# Reading an antibody interface on NATD1

An exposed isoleucine stands out on a strand of protein NATD1 from Polypteridae. Our starting antibody Fv surrounds it with heavy-chain side chains, most of them aromatic.

Target sequence: MAQAAHINLLELSCPVKVEHDRKRRQFTVRLNGSHDHAVLLYEYIGKKMVDLQHTEVPDAYRGRGIAKHLAKAAMDFVVEEDLKAHLTCWYIQKFVKENPQPQYLERILH

Starting design: VH: QVQLVQSGAEVKKPGSSVKVSCKASGGSSSFYYISWVRQAPGQGLEWMGRIVITYDYANYAQKFQGRVTITADKSTSTAYMELSSLRSEDTAVYYCARDRLGYLSPKKLFDYWGQGTLVTVSS VL: DIQMTQSPSSVSASVGDRVTITCRASQGIYSFLAWYQQTPGKAPKLLIYAASKLASGVPSRFSGSGSGTDFTLTISSLQPEDFATYYCQQSFSLPFTFGPGTKVDIK

The predicted pose of the binder on its target:
């Protein structure tokens, strides 16, 4: 067990919950109470177009699939809202390459 | 070899409007924004808004909402910033800057600036 | 809006001196922080992006550090061309906001 991965038993049993703040255009995962958050940022670049810009996961929480949950939530949002997406964030590009779902691929701006 | 070339200095009366241009040249065409930033004499820098030239879509700072209009002409790679209802406190140098969020350097901002356009508002 | 502050507001220094400028954000901005140099009569020039990454063509005497709310720009050995005003700028949330600037003057 690595020293950097200190998680209590109750937190290990909780599913990762991605929250979507539409006003701030952020997807977030609360990691340790209200102190630590992972975030994915986006901006509108047209009526039905977004730029998925950046994903940040605190170092202590990396390697646990948190970025994958954020990327999935963002791509599901793009599909659900009938949007097109520019993928500035390298992690989301990686996510789509590793999860080449037709409904995601058809939404990507090049 | 990216260059941003702005239109020349202007002297305006209160209540009028000014439109400043910013022509981009010398770079490869890719996804980017042009931001507008102003600096009053002896003061700091203030972001006004930005536009995605390709999609002609602008975002504005709330302070300028309703007075500033940012547009683009993709065919000439030119962005425009129009500020209306001018007041003496709008006297400033107005800069355009490239706001590049590329897939290779997603946090790099304002890597190229125009030379600035002095707008003087006086009676 | 995210407010940015800088310290000091000015510093007098000699060529060869080590100069340190600090910047603080009113809320966490991760590493979405840039530093710009501006000489009188000229447009700002990007020095540092992503809090610590040196922009192309910027001398290695410039360095940046920090994350979250507290950030530092360091000039390890001041040169004559470094007398200028330095601004930090957050790029985490619109509207983008700048610090008030730190003027580095010749002693």
């Amino acid at each position: 067990m690595a020293q950097a991965a200190h998680i209590n038993l109750l937190e290990l049993s909780c599913p990762v919950k991605v929250e979507h703040d539409r006003k701030r255009r952020q997807f977030t995962v609360r990691l340790n109470g209200s102190h630590d958050h992972a975030v994915l940022l986006y901006e509108y670049i047209g009526k039905k177009m977004v730029d998925l810009q950046h994903t940040e996961v605190p170092d202590a929480y990396r390697g646990r699939g948190i970025a994958k949950h954020l990327a999935k939530a963002a791509m599901d949002f793009v599909v659900e809202e009938d949007l097109k997406a520019h993928l500035t964030c390298w992690y989301i590009q990686k996510f789509v390459k590793e999860n080449p779902q037709p409904q995601y691929l058809e939404r990507i701006l090049h | 070899q990216v260059q941003l070339v702005q239109s020349g200095a202007e002297v305006k009366k209160p209540g009028s409007s000014v439109k400043v241009s910013c022509k981009a040249s010398g770079g490869s065409s890719s996804f980017y924004y042009i931001s507008w930033v102003r600096q009053a004499p002896g003061q700091g820098l203030e972001w006004m808004g930005r536009i995605v030239i390709t999609y002609d879509y602008a975002n504005y700072a709330q302070k300028f909402q309703g007075r500033v209009t940012i547009t683009a002409d993709k065919s000439t790679s030119t962005a425009y910033m129009e500020l209306s209802s001018l007041r003496s406190e709008d006297t400033a140098v107005y800069y355009c800057a490239r706001d590049r969020l590329g897939y290779l350097s997603p946090k790099k901002l304002f890597d190229y600036w125009g030379q600035g356009t002095l707008v003087t508002v006086s009676s | 809006d995210i407010q940015m502050t800088q310290s000091p507001s000015s510093v007098s220094a000699s060529v060869g001196d080590r100069v340190t400028i600090t910047c603080r954000a009113s809320q966490g901005i991760y590493s979405f922080l840039a530093w710009y140099q501006q000489t009188p009569g000229k447009a700002p020039k990007l020095l540092i992006y992503a809090a610590s990454k040196l922009a192309s063509g910027v001398p290695s005497r410039f360095s940046g550090s920090g994350s979250g709310t507290d950030f530092t720009l360091t000039i390890s050995s001041l040169q004559p061309e470094d007398f200028a005003t330095y601004y930090c700028q957050q790029s985490f949330s619109l509207p983008f906001t700048f610090g008030p600037g730190t003027k580095v003057d010749i002693k």

Every structure here, like every gain, loss or tie, is computed rather than measured. Binder residues carry H: for the heavy chain or L: for the light, and target residues have no prefix. Numbering runs sequentially along each chain and follows no antibody scheme.

That isoleucine is Ile45, met by CDR-H1 and CDR-H2. CDR-H3 reaches His54 and Glu56, while the light chain covers Val39 and Leu41. Each mutant is made from, and compared with, the working design, meaning the best so far.

## Mutant 1

H:Asn59 in CDR-H2 grazes Tyr44, and H:Leu101 in CDR-H3 grazes Thr88. What is the net effect of mutating H:Asn59 to Met and H:Leu101 to Phe?

Prediction: Essentially no net effect on binding. The phenylalanine rests against Gln53 and His54, while the methionine only brushes Arg25, Glu43 and Tyr44. The added contact brings no clear benefit, and neither mutation is kept.

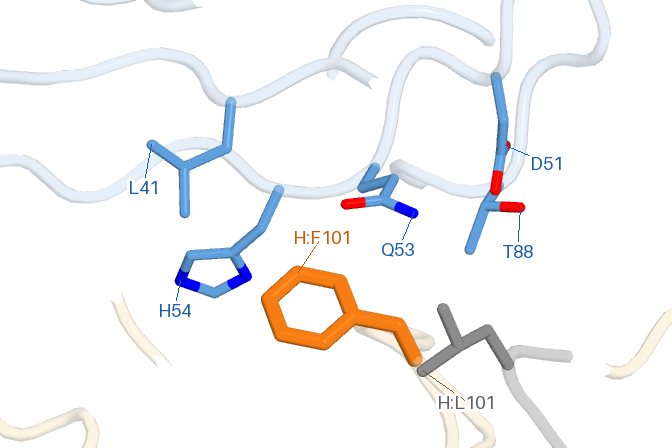
H:Leu101 to Phe near Gln53, His54 and Thr88, with the old side chain gray, the new one orange and target residues blue. The close-ups each come from a single predicted structure, whose polar contacts are dashed; the text counts only contacts that most of the models share.

## Mutant 2

H:Ala58 in CDR-H2 has no lasting contact with the target. Is binding increased, decreased or unchanged by H:Ala58 to Thr?

Prediction: Greatly decreased, with no reliable bound arrangement. Direct contacts do not explain this. Perhaps the branched threonine disturbs the loop that holds neighboring H:Tyr57 against Ile45.

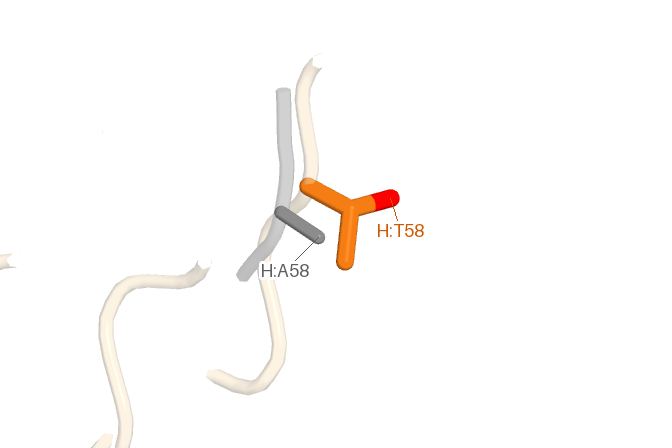
H:Ala58 to Thr, with no target residue close enough to draw.

## Mutant 3

H:Val52 in CDR-H2 lies against Ile45, while H:Ser105 in CDR-H3 has no consistent target partner. Does mutating H:Val52 to Leu and H:Ser105 to Asn raise, lower or preserve binding?

Prediction: Lowers it sharply, and the antibody cannot be placed with confidence. The longer leucine may crowd Ile45, although this mutant cannot separate the two mutations.

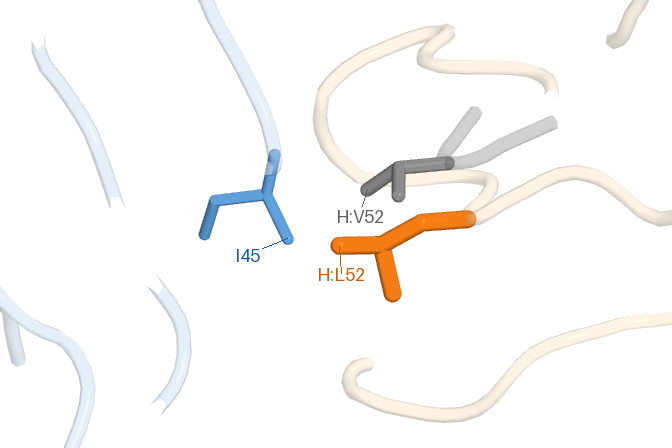
H:Val52 to Leu beside Ile45.

## Mutant 4

H:Arg50 in CDR-H2 lightly touches Glu43 and Gln53, and H:Leu101 skims Thr88. What is the net effect of H:Arg50 to Gly with H:Leu101 to Glu?

Prediction: A large net loss, with no convincing complex. Removing a positive charge and adding a negative one plausibly suits a surface bearing Glu43 and Asp51 poorly. Glycine may also loosen the backbone.

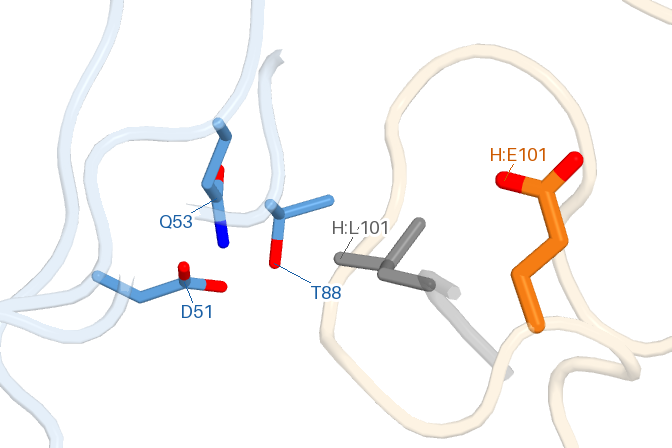
H:Leu101 to Glu near Asp51, Gln53 and Thr88.

## Mutant 5

H:Lys107 in CDR-H3 leans on His54 and forms a salt bridge with Glu56. Is binding increased, decreased or unchanged by H:Lys107 to Tyr?

Prediction: About unchanged. Tyrosine packs against His54 and hydrogen-bonds to it, and H:Leu101 settles onto Gln53. These contacts may offset the missing salt bridge. The working design keeps its lysine.

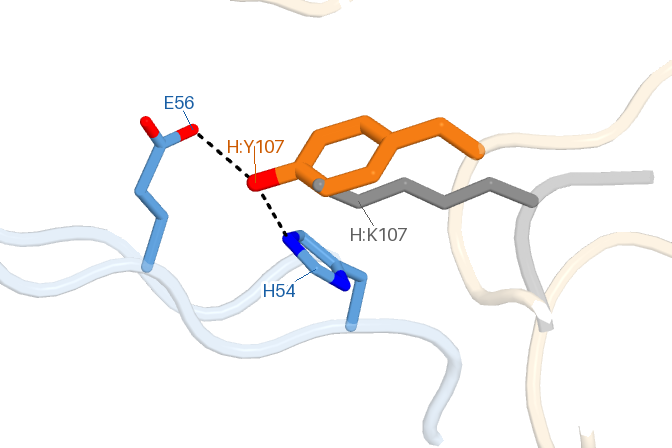
H:Lys107 to Tyr beside His54 and Glu56.

## Mutant 6

H:Phe31 in CDR-H1 spans Ile45, Asp51 and His86. Does H:Phe31 to Asn raise, lower or preserve binding?

Prediction: Lowers it greatly, leaving the binding mode uncertain. A small polar amide probably cannot replace the broad, nonpolar ring that covers this patch.

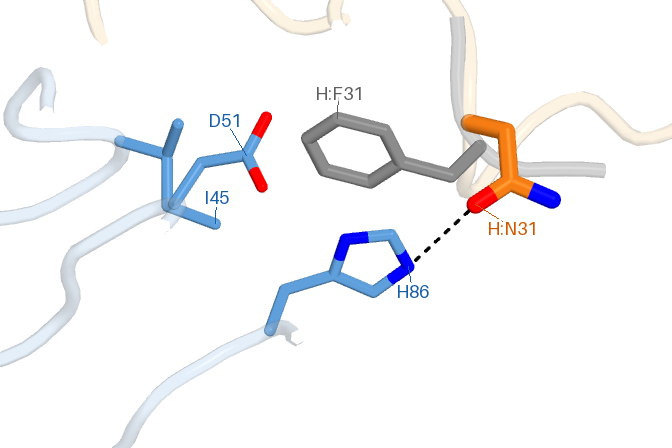
H:Phe31 to Asn among Ile45, Asp51 and His86.

## Mutant 7

H:Phe31 and H:Val52 both touch Ile45, and the ring also reaches Asp51 and His86. What is the net effect of H:Phe31 to Asn with H:Val52 to Lys?

Prediction: A large net loss, and no dependable placement. The asparagine is already damaging alone, so we learn only that lysine does not rescue it.

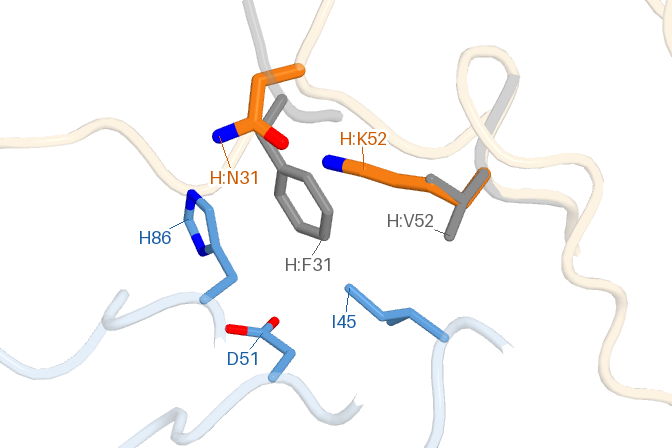
H:Phe31 to Asn and H:Val52 to Lys, overlaid on the earlier design's pose near Ile45, Asp51 and His86.

## Mutant 8

H:Tyr55 in CDR-H2 covers Ile45, Met49 and Leu109. L:Tyr30 in CDR-L1 touches Val39 and Glu56 and hydrogen-bonds to the His37 backbone. Is binding increased, decreased or unchanged by H:Tyr55 to Trp with L:Tyr30 to Val?

Prediction: Strongly decreased, and no trustworthy complex emerges. Tryptophan may be too bulky for its hydrophobic patch, valine may be too short to reach its partners, or both.

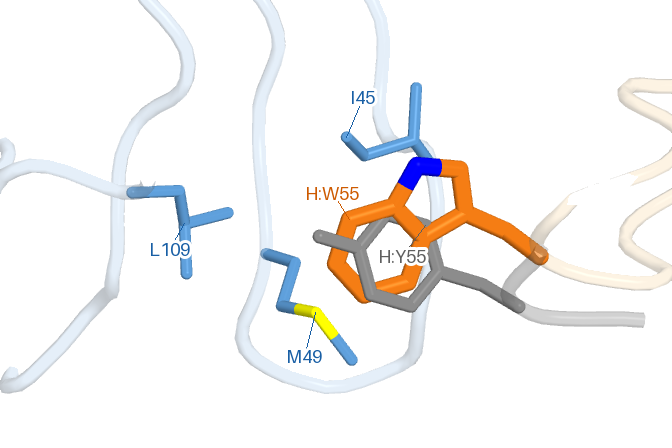
H:Tyr55 to Trp near Ile45, Met49 and Leu109.

## Mutant 9

H:Leu104 in CDR-H3 makes no persistent target contact, and L:Phe92 in CDR-L3 rests on Leu41. Does H:Leu104 to Ser with L:Phe92 to Leu raise, lower or preserve binding?

Prediction: Raises it, and both mutations enter the working design. The new leucine still meets Leu41, the serine remains unengaged, and H:Lys107 loses its salt bridge to Glu56. These contacts do not explain the gain, and neither mutation can be credited alone.

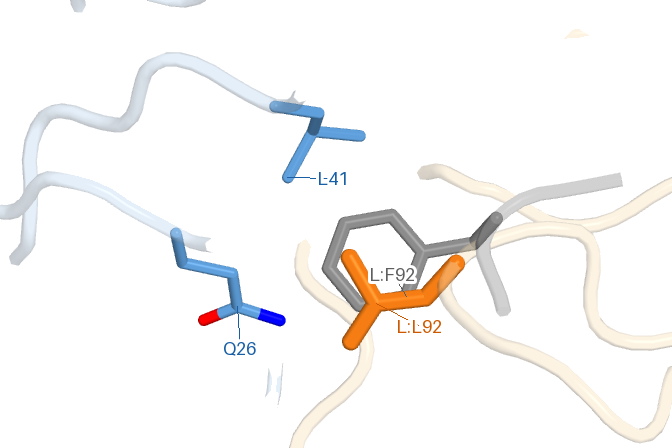
L:Phe92 to Leu near Gln26 and Leu41.

## Mutant 10

H:Tyr33 in CDR-H1 now touches Ile45 and hydrogen-bonds to Asp51 and Gln53, while H:Leu101 lies against Gln53 and Thr88. What is the net effect of H:Tyr33 to Thr with H:Leu101 to Thr?

Prediction: A large net loss, with no well-defined bound position. Threonine has a hydroxyl but probably cannot deliver it as far as tyrosine does. Shortening H:Leu101 may cost packing as well.

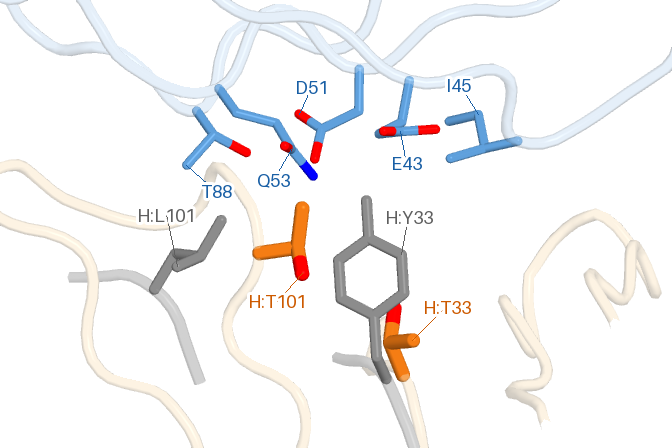
H:Leu101 to Thr and H:Tyr33 to Thr, overlaid on the earlier design's pose near Ile45, Asp51, Gln53 and Thr88.

## Mutant 11

In CDR-H3, H:Tyr103 contacts Thr88 and Gln93, while H:Lys107 now only skims Leu41, Gln53 and His54. Is binding increased, decreased or unchanged by H:Tyr103 to Gly with H:Lys107 to Phe?

Prediction: Roughly unchanged, so neither is kept. Phenylalanine settles on His54, glycine scarcely reaches Thr88, and H:Leu101 loses its packing there. Either the Thr88 contacts matter little or the new ring compensates.

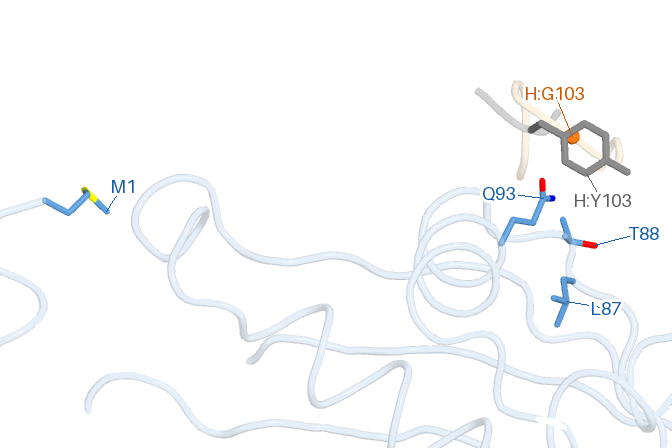
H:Tyr103 to Gly near Leu87, Thr88 and Gln93.

## Mutant 12

L:Tyr30 currently lies against His37 and Val39. Does L:Tyr30 to Leu raise, lower or preserve binding?

Prediction: Raises it, and the leucine is carried forward. It keeps both partners, so a ring appears unnecessary here. Elsewhere, H:Asn59 gains packing and a hydrogen bond with Glu43, and H:Lys107 regains its Glu56 salt bridge, while H:Leu101 eases off Thr88 and L:Leu94 off Glu43. The smaller side chain may let the whole antibody seat more favorably.

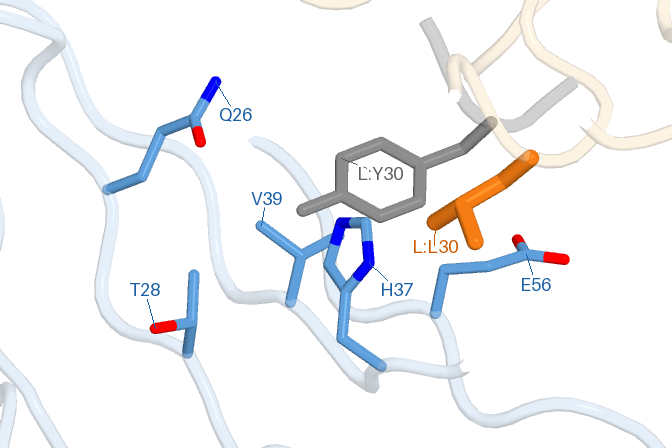
L:Tyr30 to Leu near His37, Val39 and Glu56.

## Mutant 13

H:Phe31 still covers Ile45, Asp51 and His86. What is the net effect of H:Phe31 to Lys?

Prediction: A net loss. Lysine merely brushes His86 and forms no salt bridge with Asp51. H:Tyr33 loses its Ile45 packing and Asp51 hydrogen bond, and H:Asn59 its Glu43 packing, though L:Ser93 gains contact with Arg24. As with asparagine, the likely problem is the missing ring.

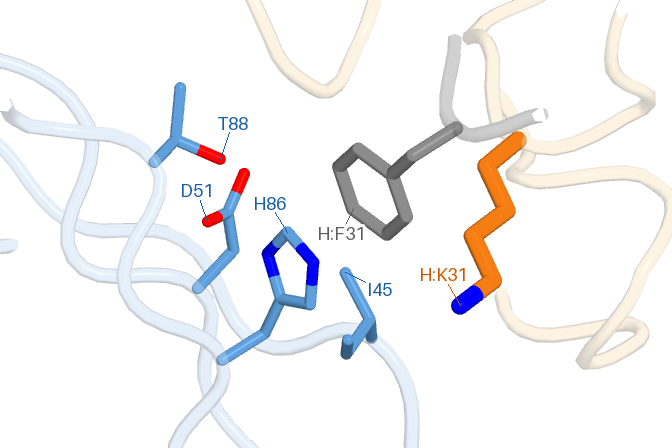
H:Phe31 to Lys near Ile45, Asp51 and His86.

## Mutant 14

H:Leu101 rests on Gln53, and H:Ser105 has no stable target contact. Is binding increased, decreased or unchanged by H:Leu101 to Phe with H:Ser105 to Asn?

Prediction: Increased, and both join the working design. Phenylalanine stays on Gln53, the new asparagine finds no regular partner, and H:Asn59 gains a hydrogen bond to the Tyr44 backbone. The ring may cover Gln53 better, or the asparagine may shape the loop. Neither is tested alone, and mutants 1 and 3 show that neither guarantees a predicted gain.

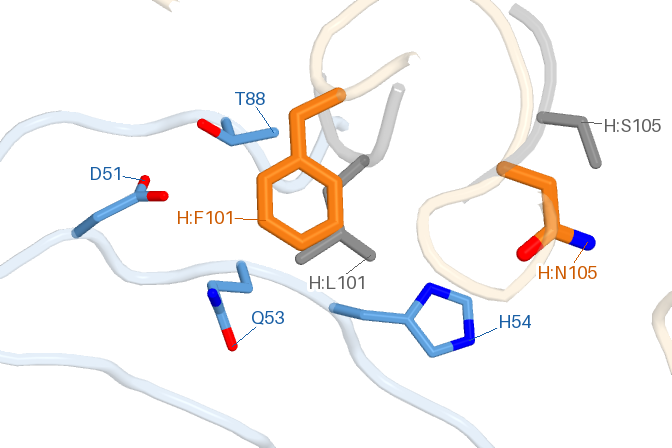
H:Leu101 to Phe and H:Ser105 to Asn, shown with Asp51, Gln53, His54 and Thr88.

## Mutant 15

H:Tyr33 now packs against Glu43 and hydrogen-bonds to Asp51 and Gln53. L:Leu94 in CDR-L3 just reaches Glu43. Does H:Tyr33 to Phe with L:Leu94 to Tyr raise, lower or preserve binding?

Prediction: Lowers it greatly. Phenylalanine retains Glu43 but loses the hydrogen bonds. The new tyrosine contacts Arg25 and hydrogen-bonds to Glu43, and L:Thr69 meets His35. Meanwhile, H:Asn59 loses its Glu43 packing and Tyr44 bond, and H:Phe101 its Gln53 packing. The missing hydroxyl is a plausible cause, but L:Tyr94 could also displace its neighbors.

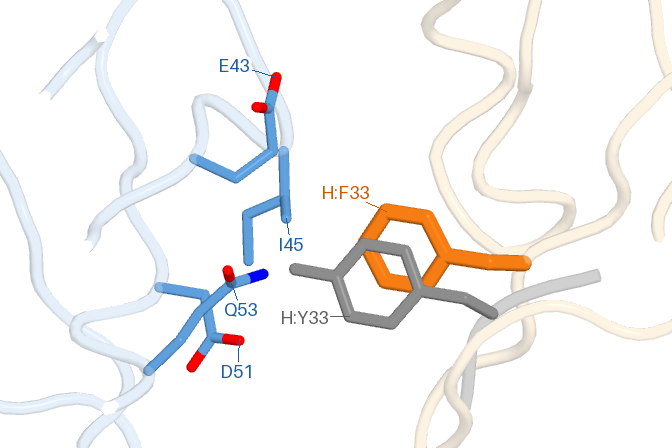
H:Tyr33 to Phe among Glu43, Ile45, Asp51 and Gln53.

## Mutant 16

In the present working design, H:Lys107 forms a salt bridge with Glu56. What is the net effect of H:Lys107 to Tyr?

Prediction: A large net loss. Tyrosine lies against His54 and hydrogen-bonds to it and to Glu56, and L:Leu92 regains Leu41. However, H:Phe31 loses Asp51, and H:Asn59 loses its Glu43 packing and Tyr44 bond. The same mutation is neutral in mutant 5, which suggests that the reseated interface depends more on the charge or accommodates the ring less easily.

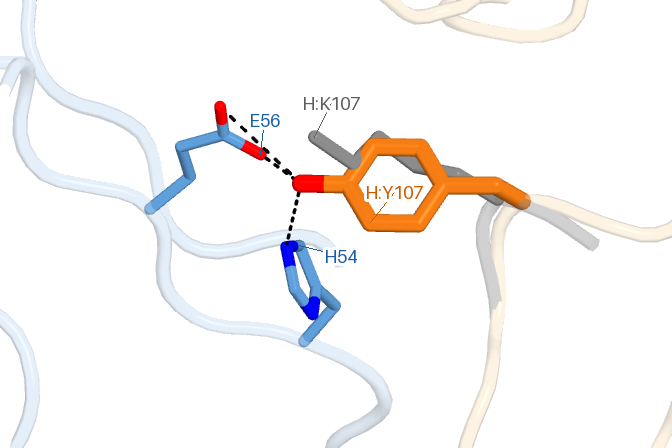
H:Lys107 to Tyr near His54 and Glu56.

## What NATD1 wants from a binder

The best design is mutant 14, predicted to bind far better than the start. It carries H:Leu101 to Phe, H:Leu104 to Ser, H:Ser105 to Asn, L:Tyr30 to Leu and L:Phe92 to Leu.

Final design: VH: QVQLVQSGAEVKKPGSSVKVSCKASGGSSSFYYISWVRQAPGQGLEWMGRIVITYDYANYAQKFQGRVTITADKSTSTAYMELSSLRSEDTAVYYCARDRFGYSNPKKLFDYWGQGTLVTVSS VL: DIQMTQSPSSVSASVGDRVTITCRASQGILSFLAWYQQTPGKAPKLLIYAASKLASGVPSRFSGSGSGTDFTLTISSLQPEDFATYYCQQSLSLPFTFGPGTKVDIK

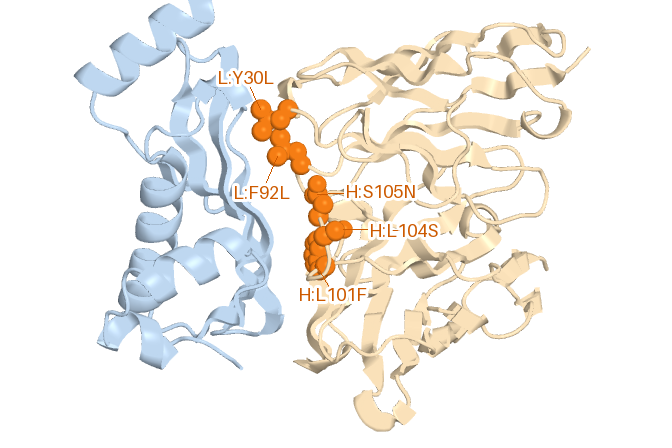
The final complex, with the target pale blue, the binder pale orange and side chains that differ from the start as orange spheres.

The predictions favor a hydrophobic collar around Ile45, made of H:Phe31, H:Val52, H:Tyr55 and H:Tyr57. The evidence is clearest for the ring of H:Phe31. Beside that collar, they favor polar partners: the H:Tyr33 hydroxyl for Asp51 and Gln53, H:Asn59 for Arg25 and the Tyr44 backbone, and the positive charges of H:Arg50 and H:Lys107 for Glu43 and Glu56, respectively. Of these polar residues, only H:Lys107 is tested alone, and its importance depends on the background.

The predictions also favor L:Leu30 against His37 and, as members of paired mutations, H:Phe101 on Gln53 and L:Leu92, whose backbone bonds to Gln26. They disfavor polar or charged replacements for H:Phe31 and threonine in place of H:Ala58. More tentatively, they disfavor extra bulk around Ile45 and added negative charge near Asp51. Judge each mutation across the whole interface, since new local contacts can come with losses elsewhere.